Designing a binder for integration host factor subunit beta

How do you cover a greasy surface that is bordered by charges? That is the problem posed by this site on the beta subunit of integration host factor, a bacterial DNA-bending protein. Its helices and strands present leucines, isoleucines, methionines and phenylalanines, with acidic and basic side chains close by.

Here is the target: MNRSELIEHLAAKKDISNKRAEEIVNIIFNSMADAMVGGERIEIRGLGSFVIKEYDTYTGRNPKTGEPITVRPKKLPFFKVGKELKEMVIG

And here is our starting binder, a helical miniprotein of 64 residues: PSAFEELLRSLSRPQRRALRRVARILEEEGGGEEEAEESAVEIFREAAAAFREWFRRRVARALQ

Computed backbone of the complex, before any changes:
């Protein structure tokens, strides 16, 4: 069941608007992303658990000046990975 | 202890906040507190399963 199907399912099952159902789903999904960024385990009884490890730093270059800069995922690996995966799914 | 309290104990701090907010929203929609808490548990488990499956697919595609 994908996110859109979950929203429609919730709205119908609980007899609430799609807007409220989307709000609820967003609250839950954002809590999962926040836990992953913080390095916390996501543990749900009967569903298993998972954790995302931090990414390593590396040295990149400033595209305008060419000077070396340290590039690292700050605290949002979900931000970077989420955008790339969304584009892969769509396109 | 209720299913709501058991689930809260197993969750991380951001997830606990989310579960309580969901229960509050459902209570405002006209349910009693106990019914809202039971609904929140059900919804949270369904949403978490959907999130886990979405994430698993994302990781699998990134590794190909």
């Amino acid at each position: 069941m994908n996110r859109s199907e979950l929203i429609e399912h919730l709205a119908a099952k609980k007899d609430i608007s799609n807007k409220r159902a989307e709000e609820i789903v967003n609250i839950i999904f954002n809590s999962m992303a926040d836990a992953m960024v913080g390095g916390e385990r996501i543990e749900i009884r009967g569903l298993g658990s998972f954790v995302i490890k931090e990414y390593d730093t590396y040295t990149g270059r400033n595209p305008k000046t060419g000077e070396p800069i340290t590039v690292r995922p700050k605290k949002l690996p979900f931000f970077k990975v989420g955008k790339e995966l969304k584009e892969m799914v769509i396109g | 202890p209720s299913a709501f309290e058991e689930l809260l104990r197993s969750l991380s701090r951001p997830q606990r906040r989310a579960l309580r907010r969901v229960a509050r929203i459902l209570e405002e929609e006209g349910g009693g507190e106990e019914e809202a808490e039971e609904s929140a548990v059900e919804i949270f488990r369904e949403a978490a399963a959907a999130f886990r499956e979405w994430f698993r697919r994302r990781v699998a595609r990134a590794l190909q």

Nothing here is measured in a laboratory; the structures and binding effects are all computed predictions. Each design is made from the running best and compared with it, and edited residues always belong to the binder.

We begin with glutamine in place of Glu46. With this edit, the predicted interaction is undisturbed. The glutamate hydrogen-bonds to target His9 and forms a salt bridge with target Lys13, while glutamine only grazes target Leu6 and His9. Those polar contacts seem dispensable. We keep the starting design.

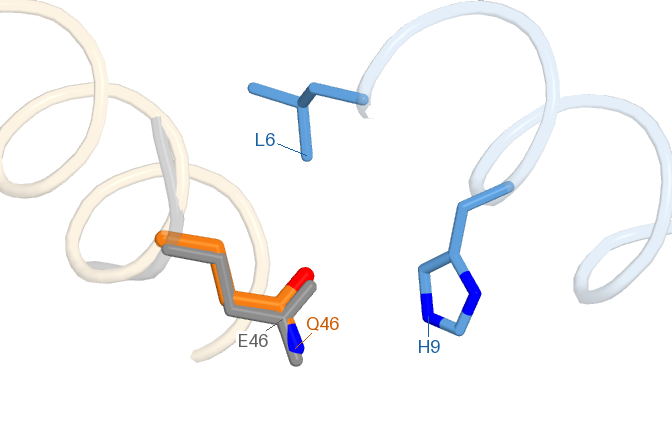
Glutamine in place of Glu46 near target Leu6 and His9, with the old side chain gray, the new one orange and target residues blue. Here and below, any dashes link polar atoms that lie close in one sampled model; the text counts only contacts that most of the models share.

With arginine in place of Pro14, the binder is expected to bind more tightly. Proline touches only target Asp34. Arginine lies along target Ser31, Asp34 and Ala35 and forms a salt bridge with target Glu40, so a long, positive side chain appears to suit this acidic patch. This becomes the running best.

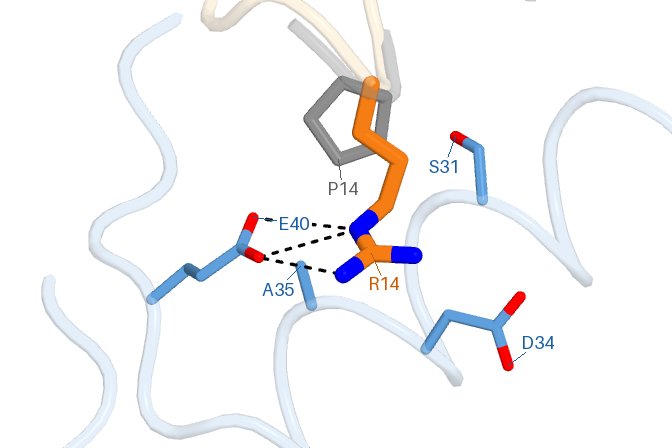
Arginine in place of Pro14, with target Ser31, Asp34, Ala35 and Glu40.

Now take alanine in place of Arg21, leucine in place of Trp54 and serine in place of Phe55. Together they leave predicted binding about where it was. Alanine still touches target Ile27. Leucine trades target Leu85 and Met88 for Asn2 and Phe29, and serine trades target Met36 and Ile52 for Pro77 and Phe79. New contacts may offset the lost ones. The running best stands.

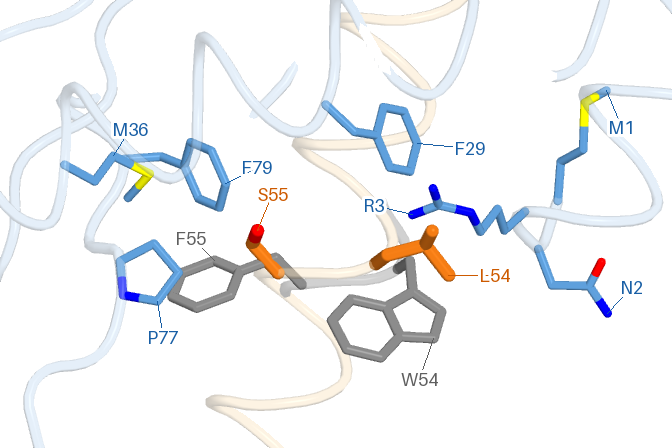
Serine in place of Phe55 and leucine in place of Trp54, with target Asn2, Phe29, Met36, Pro77 and Phe79.

With glycine in place of Glu6 and alanine in place of both Glu42 and Phe51, the modelled interaction is undermined. Position 6 has little contact to lose, but position 42 gives up salt bridges to target Lys13 and Lys14. The ring at 51 touches target Phe29, Met32, Met36 and Leu85; alanine keeps only Phe29, and the binder shifts. I suspect the missing ring, though the edits are not separated. We discard them.

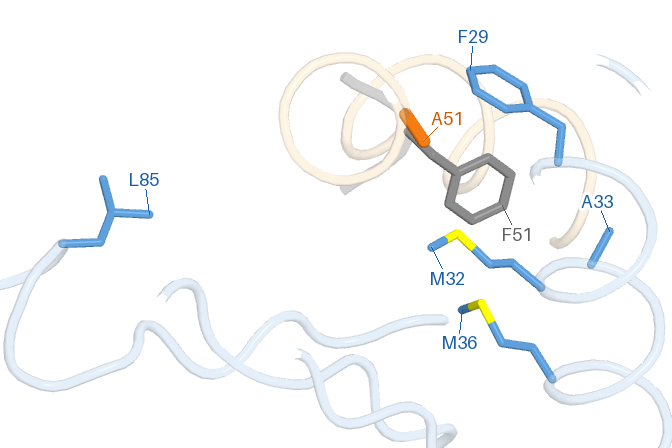
Alanine in place of Phe51, with target Phe29, Met32, Met36 and Leu85.

Given valine in place of Ile25, glutamine in place of Glu42 and valine in place of Ala48, the binder is expected to bind about as tightly. Position 25 loses target Glu23 but keeps Ile24. Glutamine replaces the salt bridges with a hydrogen bond to target Lys14, while Val48 reaches beyond target Met32 to Ile44, Leu47 and Phe50. Gains and losses may cancel, and nothing is carried forward.

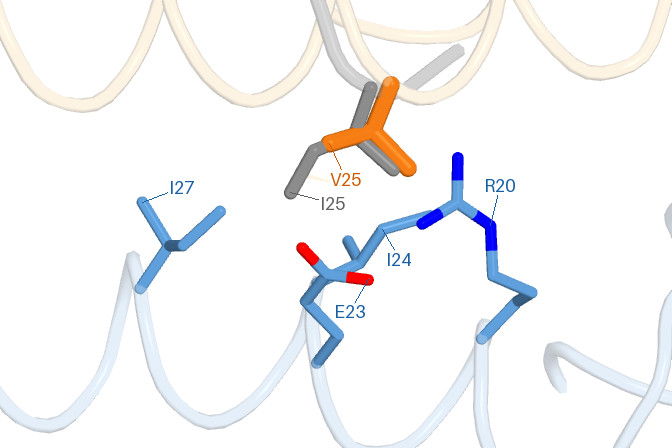
Valine in place of Ile25, with target Arg20, Glu23, Ile24 and Ile27.

Asparagine in place of Ser10 and glutamate in place of Leu11 shift predicted binding unfavorably. Both positions only skim the target, before and after. The new carboxylate sits near target Glu43, perhaps repelling it, and binder Arg45 loses a hydrogen bond to the target backbone. We leave these behind.

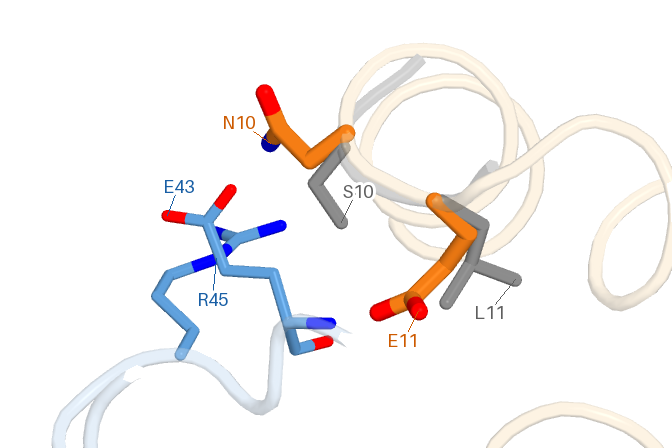
Asparagine in place of Ser10 and glutamate in place of Leu11, with target Glu43 and Arg45.

With proline in place of Ser12, the computed interaction is essentially unchanged. In the running best this loop serine has no lasting target contact, and proline merely brushes target Glu43, so little seems to be at stake. Serine stays.

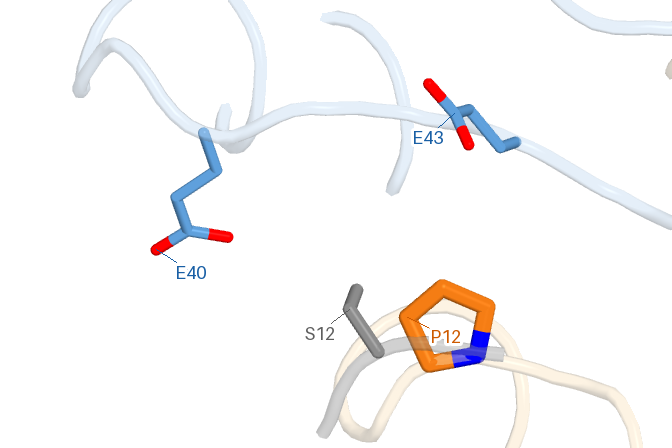
Proline in place of Ser12, with target Glu40 and Glu43.

With serine in place of Gly32, valine in place of Ala50 and leucine in place of Trp54, we expect tighter binding. Position 32 stays clear of the target. Valine rests against target Leu6, which alanine hardly reaches. Leucine gives up target Leu85, keeps Met88 and adds Asn2 and Phe29. A closer hydrophobic fit is plausible, but the credit belongs to the set, and all three enter the running best.

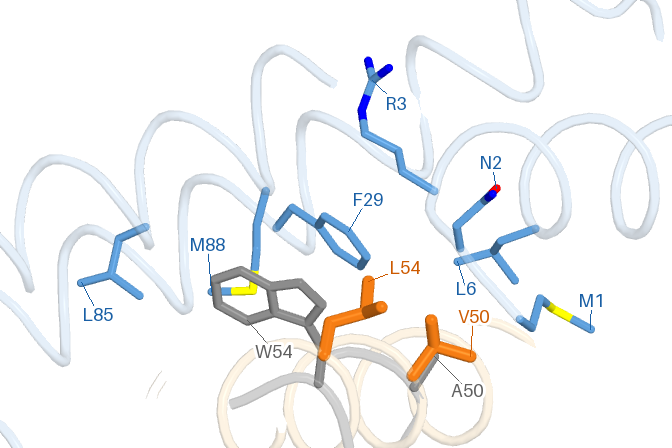
Leucine in place of Trp54 and valine in place of Ala50, with target Asn2, Leu6, Phe29, Leu85 and Met88.

Alanine in place of Ile25, aspartate in place of Leu26 and glutamate in place of Val50 shift predicted binding very unfavorably. The original residues at 25 and 26 cover target Ile24, and Val50 covers target Leu6. The new design cannot be placed reliably, so we have no new contacts to read. Burying carboxylates against such hydrocarbon would probably be costly. The running best stays.

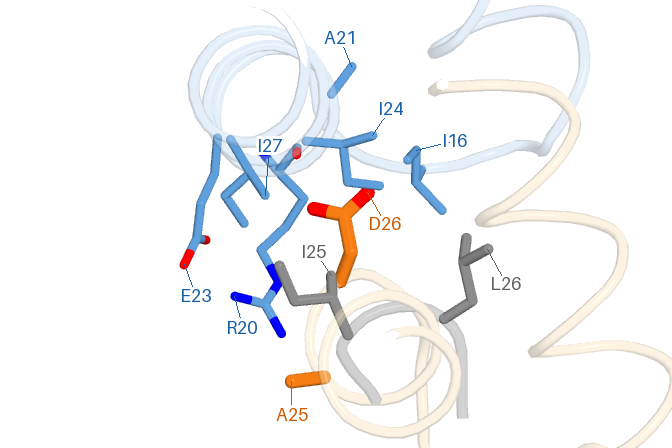
Alanine in place of Ile25 and aspartate in place of Leu26, laid onto the earlier pose near target Arg20, Glu23 and Ile24.

With aspartate in place of Glu6, tryptophan in place of Ser10 and methionine in place of Arg56, the predicted interaction is undermined. Aspartate preserves a salt bridge to target Arg45, tryptophan settles against target Glu43 and Arg45, and methionine reaches target Phe79. Those local contacts do not explain the decline. Elsewhere, binder Leu11 leaves target Ile44 and binder Gln15 loses its hydrogen bonds to target Ser31, which may matter more. We drop the set.

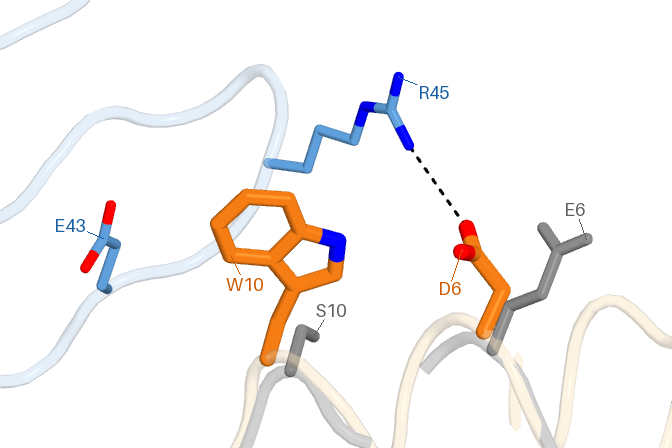
Tryptophan in place of Ser10 and aspartate in place of Glu6, with target Glu43 and Arg45.

With glutamate in place of Arg14, methionine in place of Phe55 and proline in place of Val59, the binder is expected to bind less tightly. The salt bridge to target Glu40 disappears, and a negative charge now sits beside target Asp34. Methionine keeps target Met36 and Leu85 but loses Tyr55 and Met88. Proline loses target Tyr55 and Leu76 and may disturb the binder's helix. Any of these could contribute, and none is kept.

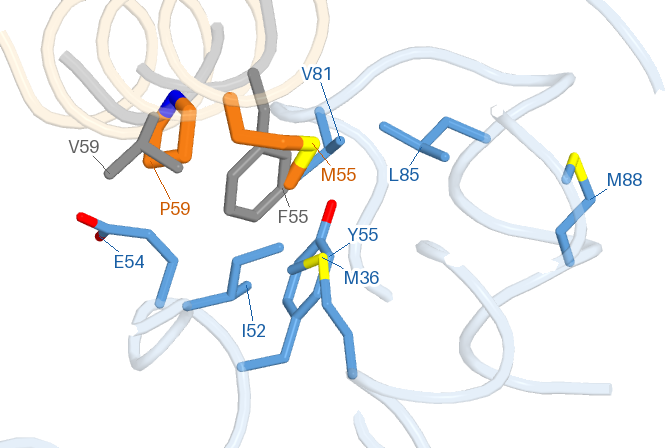
Methionine in place of Phe55 and proline in place of Val59, with target Met36, Tyr55, Leu85 and Met88.

Arginine in place of Glu6, methionine in place of Val22 and tyrosine in place of Ala47 shift predicted binding sharply for the worse. Glu6 pairs with target Arg45, and both Val22 and Ala47 fit against target Ile28. No trustworthy arrangement emerges after the edits, so crowding and charge repulsion remain guesses. We keep the running best.

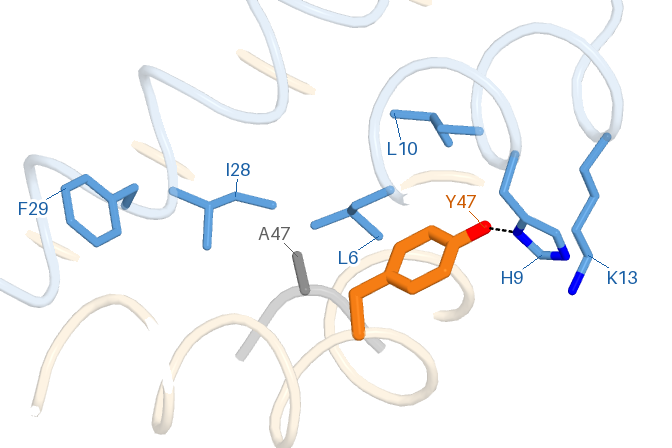
Tyrosine in place of Ala47, with target Leu6, Leu10, Ile28 and Phe29.

With proline in place of Gln15 and methionine in place of Glu46, the predicted interaction is reinforced. Proline exchanges hydrogen bonds to target Ser31 for contact with target Ala35 and Ile42. Methionine gives up the polar links to target His9 and Lys13 and lies against Leu6 and His9. Binder Ser12 also gains a hydrogen bond to target Glu40. Nonpolar contact seems to repay the lost bonds, though neither edit is tested alone. This is the new running best.

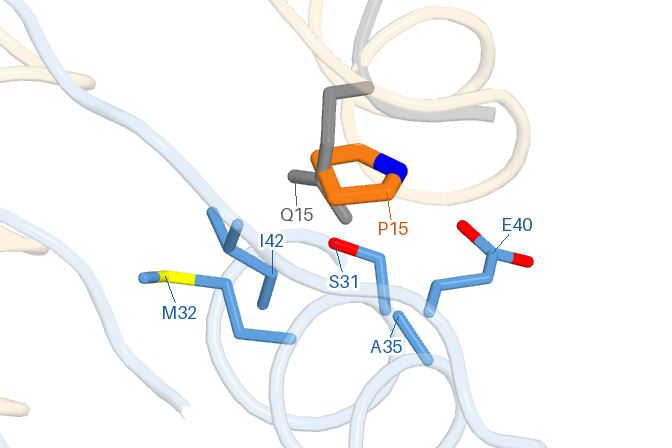
Proline in place of Gln15, with target Ser31, Ala35, Glu40 and Ile42.

With proline in place of both Ser12 and Val59, we expect weaker binding. Pro12 touches target Glu40 and Ile42 but cannot supply the hydrogen bond that serine now makes. Pro59 loses valine's hold on target Ala33, Met36 and Pro77. Proline at 12 was tolerated earlier, so either its changed surroundings or the edit at 59 could be responsible. Neither edit is kept.

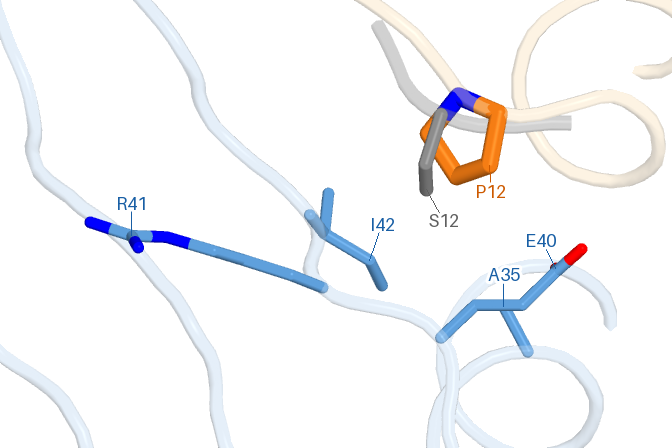
Proline in place of Ser12, with target Ala35, Glu40 and Ile42.

Alanine in place of Arg21, leucine in place of Arg45 and alanine in place of Phe55 shift computed binding very unfavorably. Position 21 still touches target Ile27, but position 45 loses its hydrogen bond to the target backbone. Phe55 now nestles among target Met36, Phe50, Pro77, Phe78 and Phe79, which alanine largely vacates. Serine was tolerated here in an earlier design, so the ring's value may depend on its setting. The running best holds.

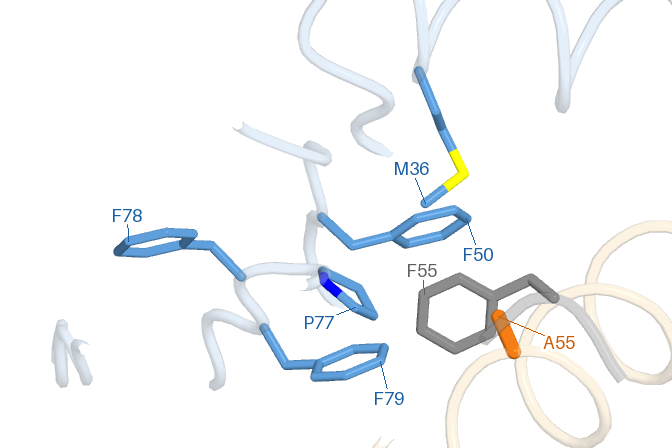
Alanine in place of Phe55, with target Met36, Phe50, Pro77, Phe78 and Phe79.

With lysine in place of Arg14, leucine in place of Glu42 and glutamate in place of Phe44, the predicted interaction is severely undermined. Lysine keeps the charge but loses the bonds to target Glu40. Leucine touches target Leu10, Lys13 and Lys14 without the salt bridges, and glutamate abandons target Ile28. The binder shifts, so the blame is hard to divide. These edits are discarded.

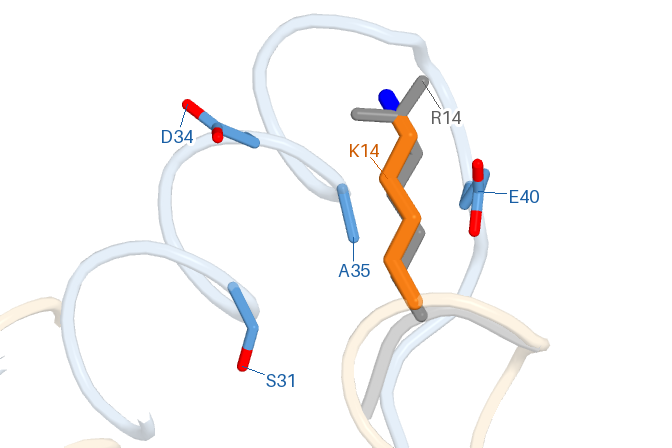
Lysine in place of Arg14, with target Ser31, Asp34, Ala35 and Glu40.

The best design overall therefore carries Arg14, Pro15, Ser32, Met46, Val50 and Leu54. It is predicted to bind far better than the start, with a confidently modelled interface.

Here is its sequence: PSAFEELLRSLSRRPRRALRRVARILEEEGGSEEEAEESAVEIFRMAAAVFRELFRRRVARALQ

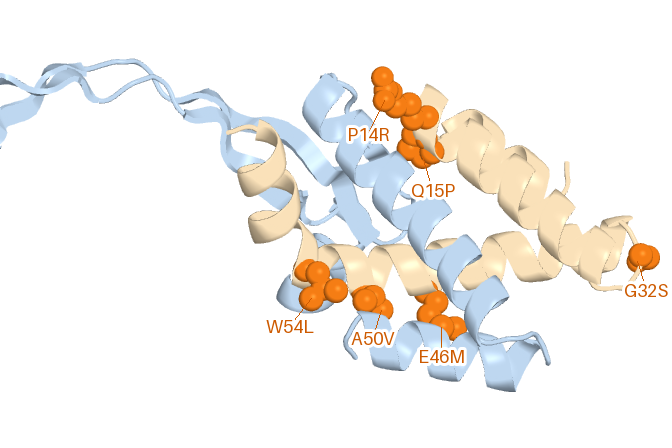
The final complex, with the target pale blue, the binder pale orange and side chains that differ from the start as orange spheres.

So what does this target want? The predictions favor a hydrophobic face, with binder Phe51 and Phe55 around target Met36 and Phe50, and Val59 beside target Pro77. Binder Met46, Val50 and Leu54 cover target Leu6 and Phe29, while Val22, Ile25, Phe44 and a small Ala47 cover target Ile24 and Ile28. At the edges, they favor binder Arg14 by target Asp34 and Glu40, supported by Ser12 and Pro15, and a polar residue at 42 facing the target's lysines.

The predictions argue against acids on the hydrophobic face or near the target's carboxylates, proline at 59, and alanine in place of Phe51 or Phe55. Those warnings come from combined edits; the only improvement traced to a single edit is arginine at 14.